The target is bS6, a protein of the small ribosomal subunit in bacteria. The site addressed here consists of two helical stretches and the loop that leads from the second into a strand. The binder is an antibody Fv. All structures and binding effects described are computed, and only experiments could confirm them.

Target sequence: MVSERASKQASKVEDVQLRDYELVVITSPEVEDEKLETTIDNISQFITEKGGIISSVERWGKRRLAYPIKHFMEGSYVLTLFKLKPTLSKELEARLQISEEVLRHLLIKMSS

Starting Fv: VH: QVQLVQSGAEVKKPGASVKVSCKASGYTFTDHPINWVRQATGQGLEWMGWINTRKGNTGYAQKFQGRVTMTRNTSISTAYMELSSLRSEDTAVYYCARGEYYLFGWYFDYWGQGTTVTVSS VL: QSVLTQPPSVSAAPGQKVTISCSGSSSDDGLQYVSWYQQLPGTAPKLLIYDNKKRPSGIPDRFSGSKSGTSATLGITGLQTGDEADYYCGTLEWSDTLIVVFGGGTKLTVL

The predicted pose of the binder on its target:
């Protein structure tokens, strides 16, 4: 009962507070390094200009990882760890869907 | 040089469908989304939707949801817009435009010549 | 969905300057980026200004853009009769989806 009430209050506070996220972005292998860096900078700038905080940006380089439907997805993999308001994370995802250089993204809300 | 060339004018009856093509040249087709914008005579620009040419996913203005379908054929660098259940209010010039969507901004830097669609009984 | 308000018409003499406003209906701090398009009679629109104030290659510097608060402005100096056209502002807007919104357009008459 008390644990459930505290969890509900934390959820209400989360609607106005920053949460921790992990974003993996996979760019086309045909994207040149300059365009890749521009994309990384744009993601970071969206987050910070919307009041978020970047924790780290990790460039994993070109990789070929398993795809859920038996397809490897080759591309440049970039991991961004950040804090952002949850409602803004939906906007970030929609903007990534428009971006031609982004083949796929995975956004995970981190536990505490 | 970038060029978007659209299919020719169409005359349709109410209830029919129209499919307008937009052939791109002078750039890598899959590097830019294609947007569709229409303009009735004496009226302003009305955005209809976009297609991500690499992935094939789309976003439509709510007004056209359920009536519009945007597709592309990457092998011939061509985008398509199909509008169904046509009404007289759909009489307009239909433009394709090459988009650039940044996380902070957007713009349509090259436009097709327009395709006049006339819906009359 | 927001409405971008532009004056329906403006006019000025050749050689003068004119401004065209574009006002949003909501408070939008920060990341709204405005573009401006010129549509000469009987032609497709042409990009004049993007990212509030940037000019693409080939657009002369007598065309300028600015944004202050919830309003954007297109400035045109040294007016020429060839500038007589319709001018549209536009923006990308988030409202549970991403949409593009154009202003209603402004007819510029050069007298």
């Amino acid at each position: 009962m008390v644990s459930e009430r505290a969890s509900k209050q934390a959820s209400k506070v989360e609607d106005v507070q920053l949460r921790d996220y992990e974003l993996v972005v996979i760019t086309s292998p045909e994207v040149e390094d300059e365009k890749l860096e521009t994309t990384i900078d744009n993601i970071s700038q969206f987050i910070t200009e919307k009041g978020g905080i970047i924790s780290s940006v990790e460039r994993w380089g070109k990789r070929r990882l398993a795809y859920p439907i038996k397809h490897f997805m080759e591309g440049s993999y970039v991991l961004t760890l950040f804090k952002l308001k949850p409602t803004l994370s939906k906007e970030l995802e929609a903007r990534l869907q428009i971006s031609e250089e982004v083949l796929r993204h995975l956004l995970i809300k981190m536990s505490s | 040089q970038v060029q978007l060339v659209q299919s020719g004018a169409e005359v349709k009856k109410p209830g029919a469908s129209v499919k307008v093509s937009c052939k791109a040249s002078g750039y890598t087709f899959t590097d830019h989304p294609i947007n569709w914008v229409r303009q009735a005579t004496g009226q302003g620009l009305e955005w209809m939707g976009w297609i991500n040419t690499r992935k094939g996913n789309t976003g439509y203005a709510q007004k056209f949801q359920g009536r519009v379908t945007m597709t592309r054929n990457t092998s011939i660098s061509t985008a398509y817009m199909e509008l169904s259940s046509l009404r007289s209010e759909d009489t307009a010039v239909y433009y394709c435009a090459r988009g650039e969507y940044y996380l902070f901004g957007w713009y349509f830097d090259y436009w097709g010549q327009g395709t006049t669609v006339t819906v009359s009984s | 969905q927001s409405v971008l308000t532009q004056p329906p018409s403006v006019s000025a003499a050749p050689g003068q300057k004119v401004t065209i406003s574009c006002s949003g209906s909501s408070s939008d701090d920060g990341l709204q980026y405005v573009s401006w398009y010129q549509q000469l009679p009987g032609t497709a629109p042409k990009l004049l200004i993007y990212d509030n104030k940037k000019r693409p290659s080939g657009i002369p510097d007598r065309f300028s853009g600015s944004k202050s608060g919830t309003s954007a402005t297109l400035g045109i100096t040294g007016l020429q009769t060839g500038d007589e056209a319709d001018y549209y502002c536009g923006t990308l807007e988030w409202s549970d989806t991403l949409i593009v919104v154009f202003g209603g357009g402004t007819k510029l008459t050069v007298l």

Heavy-chain residues carry the prefix H:, light-chain residues carry L:, and residues without a prefix belong to the target. Numbering runs sequentially along each chain, without a standard antibody scheme. Each mutant is built from and compared with the parent, the best design up to that point.

In the starting model, CDR-H2 lies along the target segment from Leu96 to Leu103. CDR-H3 reaches both the helix bearing Asn42 and Phe46 and the helix bearing Arg95, while CDR-L3 rests on the latter around Ala94.

## Mutant 1: H:Lys55

The change H:p.Lys55Ile greatly reduces predicted binding. In the parent, this CDR-H2 lysine hydrogen-bonds to the backbone of Leu96, Gln97 and Val102 and lies against Leu103. With isoleucine, the complex cannot be modelled reliably. Lysine carries an ammonium group on a long, flexible arm, which suits a cluster of backbone carbonyls at the end of a helix. A short, branched hydrocarbon cannot donate those hydrogen bonds, which probably accounts for the loss. The lysine stays.

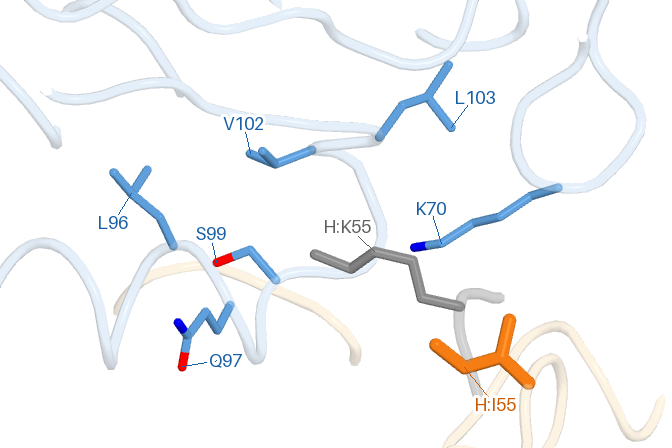
H:p.Lys55Ile is shown near Leu96, Gln97, Val102 and Leu103, with the old side chain gray, the new one orange and target residues blue. Only one of the repeated predictions is pictured each time, with dashes for its possible hydrogen bonds; the text follows the consensus of the predictions, so the two can differ.

## Mutant 2: L:Leu98

The predicted effect of L:p.Leu98Trp is strongly negative. The CDR-L3 leucine sits against Ala94 and Arg95, whereas the tryptophan mutant has no dependable binding geometry. Both side chains are hydrophobic, so size is the likelier problem: an indole ring may not fit where the loop meets the helix. The parent is kept.

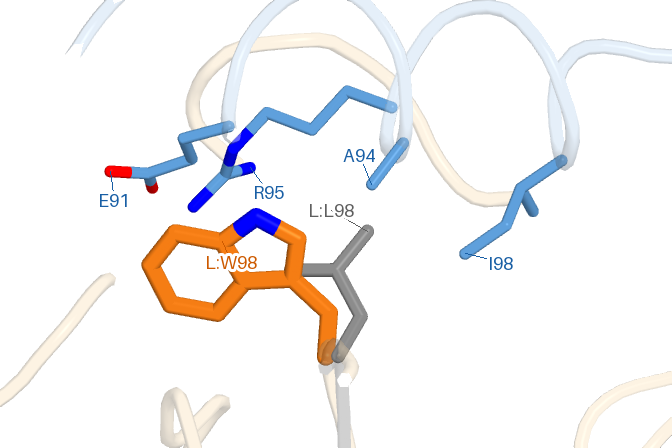
L:p.Leu98Trp is laid onto the parent's pose beside Glu91, Ala94, Arg95 and Ile98.

## Mutant 3: H:Leu103

H:p.Leu103Val underperforms the parent in silico by a wide margin. This CDR-H3 leucine spans the two helices, touching Asn42 and Ile43 on one and Leu92 and Arg95 on the other, and its backbone hydrogen-bonds to Arg95. No trustworthy pose emerges with valine. Being one carbon shorter and branched next to the backbone, valine plausibly cannot fill the same space between the helices. The change is dropped.

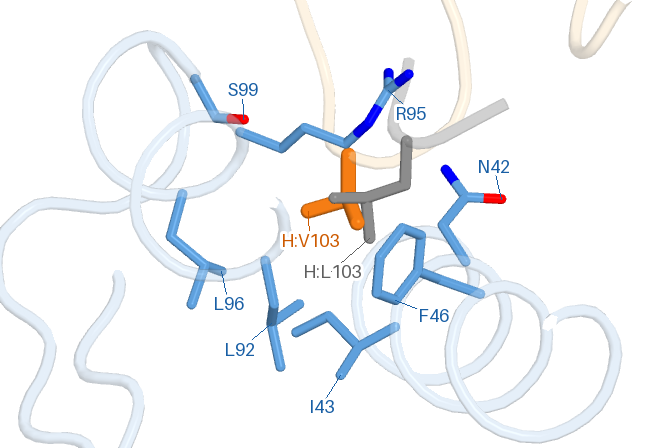
H:p.Leu103Val is shown among Asn42, Ile43, Phe46, Leu92 and Arg95.

## Mutant 4: H:Asn52 and L:Lys53

With H:p.Asn52Thr + L:p.Lys53Asn, predicted binding is greatly improved. H:Asn52, in CDR-H2, hydrogen-bonds to the backbone of Gln97 and Ile98. Threonine instead nestles against Ile98 and Glu100, and nearby H:Lys55 gains a hydrogen bond to the backbone of Ser99. The compact threonine may let the two loops settle together more favorably.

The CDR-L2 position makes no persistent target contact as either lysine or asparagine. The contacts therefore point to the heavy-chain change, although the pair does not isolate it. Both changes enter the new parent.

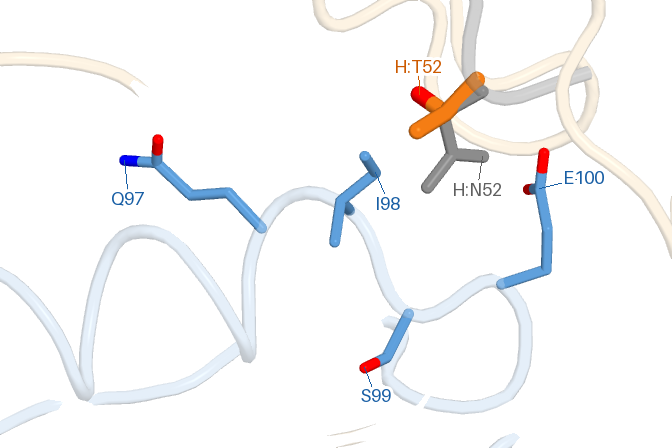
H:p.Asn52Thr is shown beside Gln97, Ile98, Ser99 and Glu100.

## Mutant 5: H:Pro33

H:p.Pro33Ser has a negative predicted effect. The CDR-H1 proline rests against Glu100, which serine only grazes. Elsewhere, L:Gln32 gains a hydrogen bond to Arg95 and L:Leu98 reaches Ile98, but these additions do not compensate. The proline ring probably supplies both a packing surface and a restraint on loop shape that serine lacks. Proline is retained.

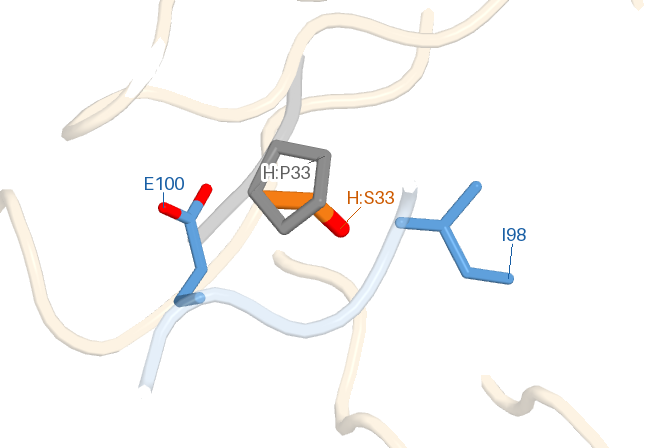
H:p.Pro33Ser is shown with Ile98 and Glu100.

## Mutant 6: H:Pro33 and L:Leu98

Predicted binding is sharply reduced by H:p.Pro33Val + L:p.Leu98Asp. In the parent, the proline meets Glu100 and the leucine meets Ala94 and Arg95, but the mutant's placement is too uncertain to assign contacts. Aspartate might seem a natural partner for Arg95, yet it puts a charge where a nonpolar side chain lies against the helix, possibly at a cost in desolvation. Valine may also alter the shape of CDR-H1. The two effects cannot be separated, and neither change is kept.

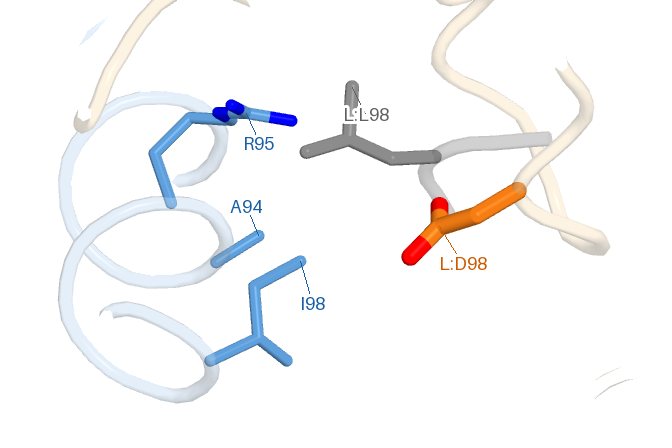
L:p.Leu98Asp is shown next to Ala94, Arg95 and Ile98.

## Mutant 7: H:Pro33 and H:Phe104

The combination H:p.Pro33Lys + H:p.Phe104Leu markedly underperforms in silico. The parent's H:Phe104, in CDR-H3, covers Gln45, Phe46 and Glu49, while H:Pro33 adjoins Glu100. The mutant yields no reliable complex, so there is no evidence that the lysine pairs with that glutamate. Every replacement of H:Pro33 so far accompanies a loss, which casts suspicion on the lysine, but this pair cannot establish what leucine does alone. The parent stands.

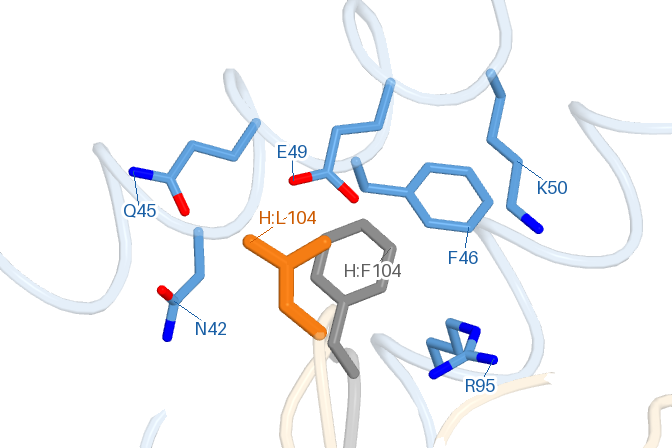
H:p.Phe104Leu is shown near Asn42, Gln45, Phe46 and Glu49.

## Mutant 8: H:Arg54 and L:Leu98

For H:p.Arg54Lys + L:p.Leu98Ile, the predicted effect is negative. The CDR-H2 arginine forms a salt bridge with Glu30, hydrogen-bonds to the backbone of Glu100, and leans on Glu100 and Leu103. Lysine keeps the Leu103 contact and a separate hydrogen bond from its own backbone to Glu100, but gives up the rest and bonds to Ser28. In the light chain, isoleucine touches Ala94 and Arg95 just as leucine does.

Either the rearranged CDR-H2 contacts or the different branching of isoleucine could be responsible. Although both changes are chemically conservative, the pair is set aside.

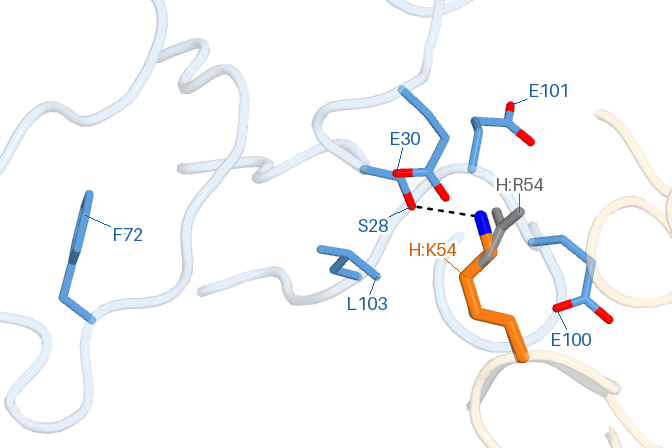
H:p.Arg54Lys is shown with Ser28, Glu30, Glu100 and Leu103.

## Mutant 9: H:Trp50 and H:Lys55

H:p.Trp50Val + H:p.Lys55Gln strongly reduces predicted binding. In the parent's CDR-H2, H:Trp50 lies against Ile98, and H:Lys55 bonds to the backbone of Leu96, Gln97, Ser99 and Val102. The mutant cannot be placed on the target with confidence. Valine offers Ile98 much less surface, and glutamine, though a hydrogen-bond donor, lacks the charge and reach of lysine. The result agrees with mutant 1, but either change may contribute, and both are discarded.

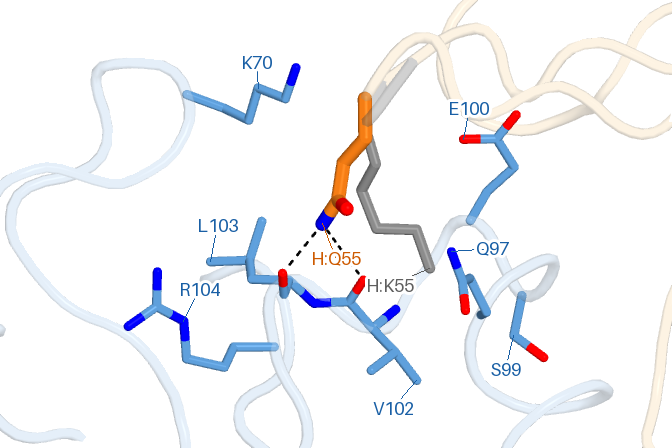
H:p.Lys55Gln is shown among Gln97, Ser99, Val102 and Leu103.

## Mutant 10: L:Trp94

L:p.Trp94Tyr outperforms the parent in silico. In CDR-L3, tyrosine contacts the same residues as tryptophan: Lys90, Glu91 and Ala94. The visible gain is nearby, where L:Leu98 now touches Ile98. The smaller ring may let the loop sit more snugly, though that same contact appears in mutant 5 and is at best a partial explanation. The tyrosine is carried forward.

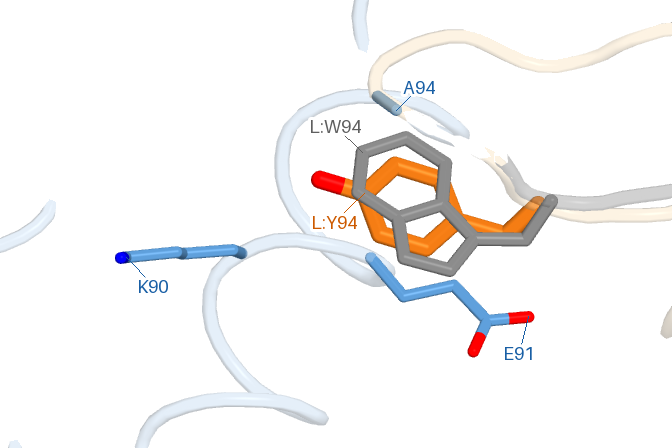
L:p.Trp94Tyr is shown beside Lys90, Glu91 and Ala94.

## Mutant 11: H:His32 and H:Trp106

The pair H:p.His32Tyr + H:p.Trp106Thr has a large negative predicted effect. The CDR-H1 position only brushes Glu100, whether as histidine or tyrosine. In CDR-H3, however, H:Trp106 presses against Ile98, and threonine makes no lasting contact with the target. Loss of this aromatic cover is the likelier cause, although the changes are not tested separately. Neither is adopted.

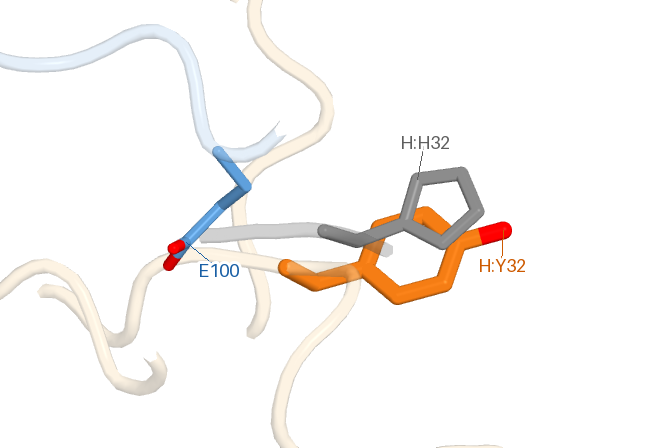
H:p.His32Tyr is shown with Glu100.

## Mutant 12: H:Asp31 and H:Thr52

Predicted binding is much reduced with H:p.Asp31His + H:p.Thr52Ile. The CDR-H1 residue has only marginal contact with Glu100 before and after. H:Ile52 keeps the threonine's contact with Ile98 but loses that with Glu100. Its neighbors are affected too: H:Arg54 loses its backbone hydrogen bond to Glu100, and H:Lys55 loses both its bond to Leu96 and its packing against Val102. This pattern suggests that the bulkier isoleucine displaces CDR-H2, though a role for the histidine cannot be excluded. The parent is retained.

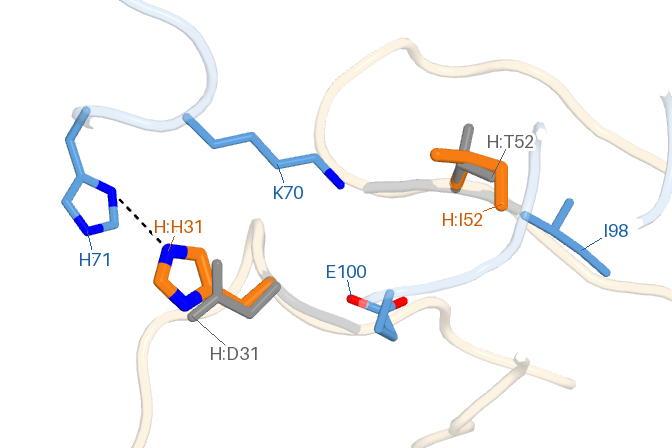
H:p.Asp31His + H:p.Thr52Ile is shown near Lys70, His71, Ile98 and Glu100, with the parent laid onto the mutant's pose.

## Mutant 13: H:Arg54 and H:Phe104

The predicted effect of H:p.Arg54Ile + H:p.Phe104Leu is positive. H:Ile54 gives up the Glu30 salt bridge and the hydrogen bond to the backbone of Glu100, but keeps its own backbone bond to Glu100 and rests against Lys70. H:Leu104 holds on to Gln45 and Phe46, leaves Glu49, and adds a backbone hydrogen bond to Arg95.

The surrounding interface also adjusts. The backbone of H:Tyr102 bonds to Asn42, H:Leu103 reaches Leu96, and L:Tyr33 bonds to Gln45. In exchange, H:Lys55 no longer packs against Val102 and Leu103, nor L:Tyr94 against Lys90. The smaller leucine may let CDR-H3 seat closer to the helices, but credit belongs to the pair. The result implies that the salt bridge is dispensable in this setting, and it strengthens the suspicion that the proline change drives the loss in mutant 7. Both changes join the parent.

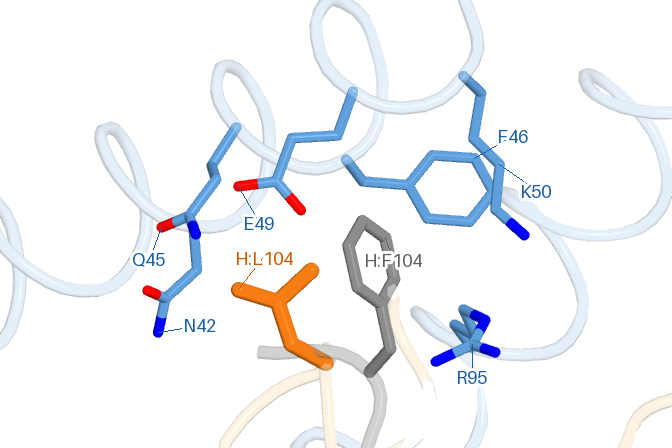
H:p.Phe104Leu is shown with Asn42, Gln45, Phe46, Glu49 and Arg95.

## Mutant 14: H:Leu103

H:p.Leu103Ile reduces predicted binding. Isoleucine preserves the leucine's contacts with Asn42, Phe46, Arg95 and Leu96, including the backbone hydrogen bond, and adds Ile43. Contacts also form between H:Leu104 and Asn42, L:Gln32 and Lys50, and L:Tyr94 and Lys90. However, H:Tyr101 loses its hydrogen bond to the Arg95 backbone and its packing against Arg95 and Ser99. Together with the valine of mutant 3, this suggests that branching next to the backbone suits this position poorly, here perhaps by shifting a neighbor in CDR-H3. Leucine stays.

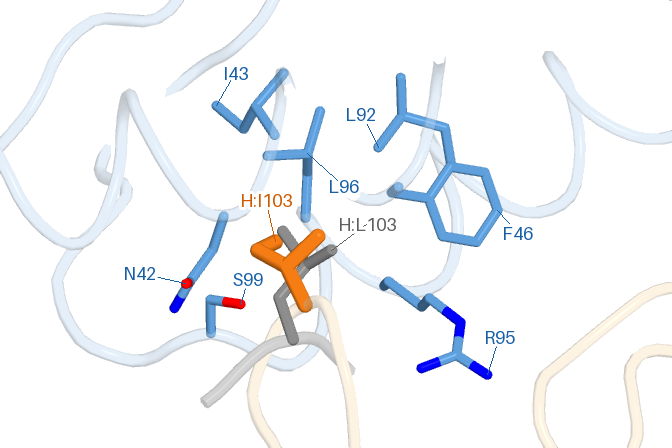
H:p.Leu103Ile is shown among Asn42, Ile43, Phe46, Arg95 and Leu96.

## The resulting design

Mutant 13 is the best design overall and far outperforms the starting Fv in silico. It carries H:p.Asn52Thr + H:p.Arg54Ile + H:p.Phe104Leu + L:p.Lys53Asn + L:p.Trp94Tyr, and its interface is modelled with confidence.

Final Fv: VH: QVQLVQSGAEVKKPGASVKVSCKASGYTFTDHPINWVRQATGQGLEWMGWITTIKGNTGYAQKFQGRVTMTRNTSISTAYMELSSLRSEDTAVYYCARGEYYLLGWYFDYWGQGTTVTVSS VL: QSVLTQPPSVSAAPGQKVTISCSGSSSDDGLQYVSWYQQLPGTAPKLLIYDNNKRPSGIPDRFSGSKSGTSATLGITGLQTGDEADYYCGTLEYSDTLIVVFGGGTKLTVL

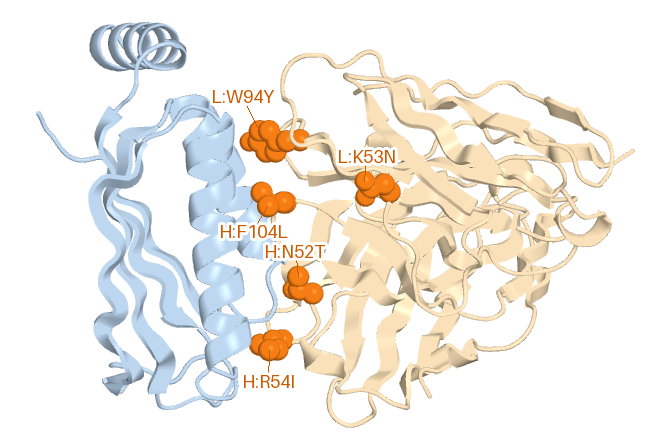
The whole final complex is shown with the target pale blue, the binder pale orange and the side chains that differ from the start as orange spheres.

Against this target, the predictions favor a binder that combines hydrogen bonds to exposed backbone with closely fitted nonpolar packing. Along Leu96 to Val102, they favor lysine at H:55 to reach the backbone carbonyls, a compact threonine at H:52 and proline at H:33, with H:Thr53 and the backbone of H:54 bonding to Glu100. Ile98 is the hydrophobic focus, surrounded by the aromatic rings of H:Trp50, H:Tyr101 and H:Trp106. On the helices, the preferred residues are leucine at H:103 and L:98 and tyrosine at L:94, while leucine at H:104 is favored in combination with isoleucine at H:54.

The predictions argue against replacing H:Lys55 or H:Pro33, placing a beta-branched residue at H:103, or enlarging L:98 to tryptophan. Less directly, the paired changes warn against shrinking the tryptophans around Ile98, enlarging H:52, or putting a negative charge at L:98.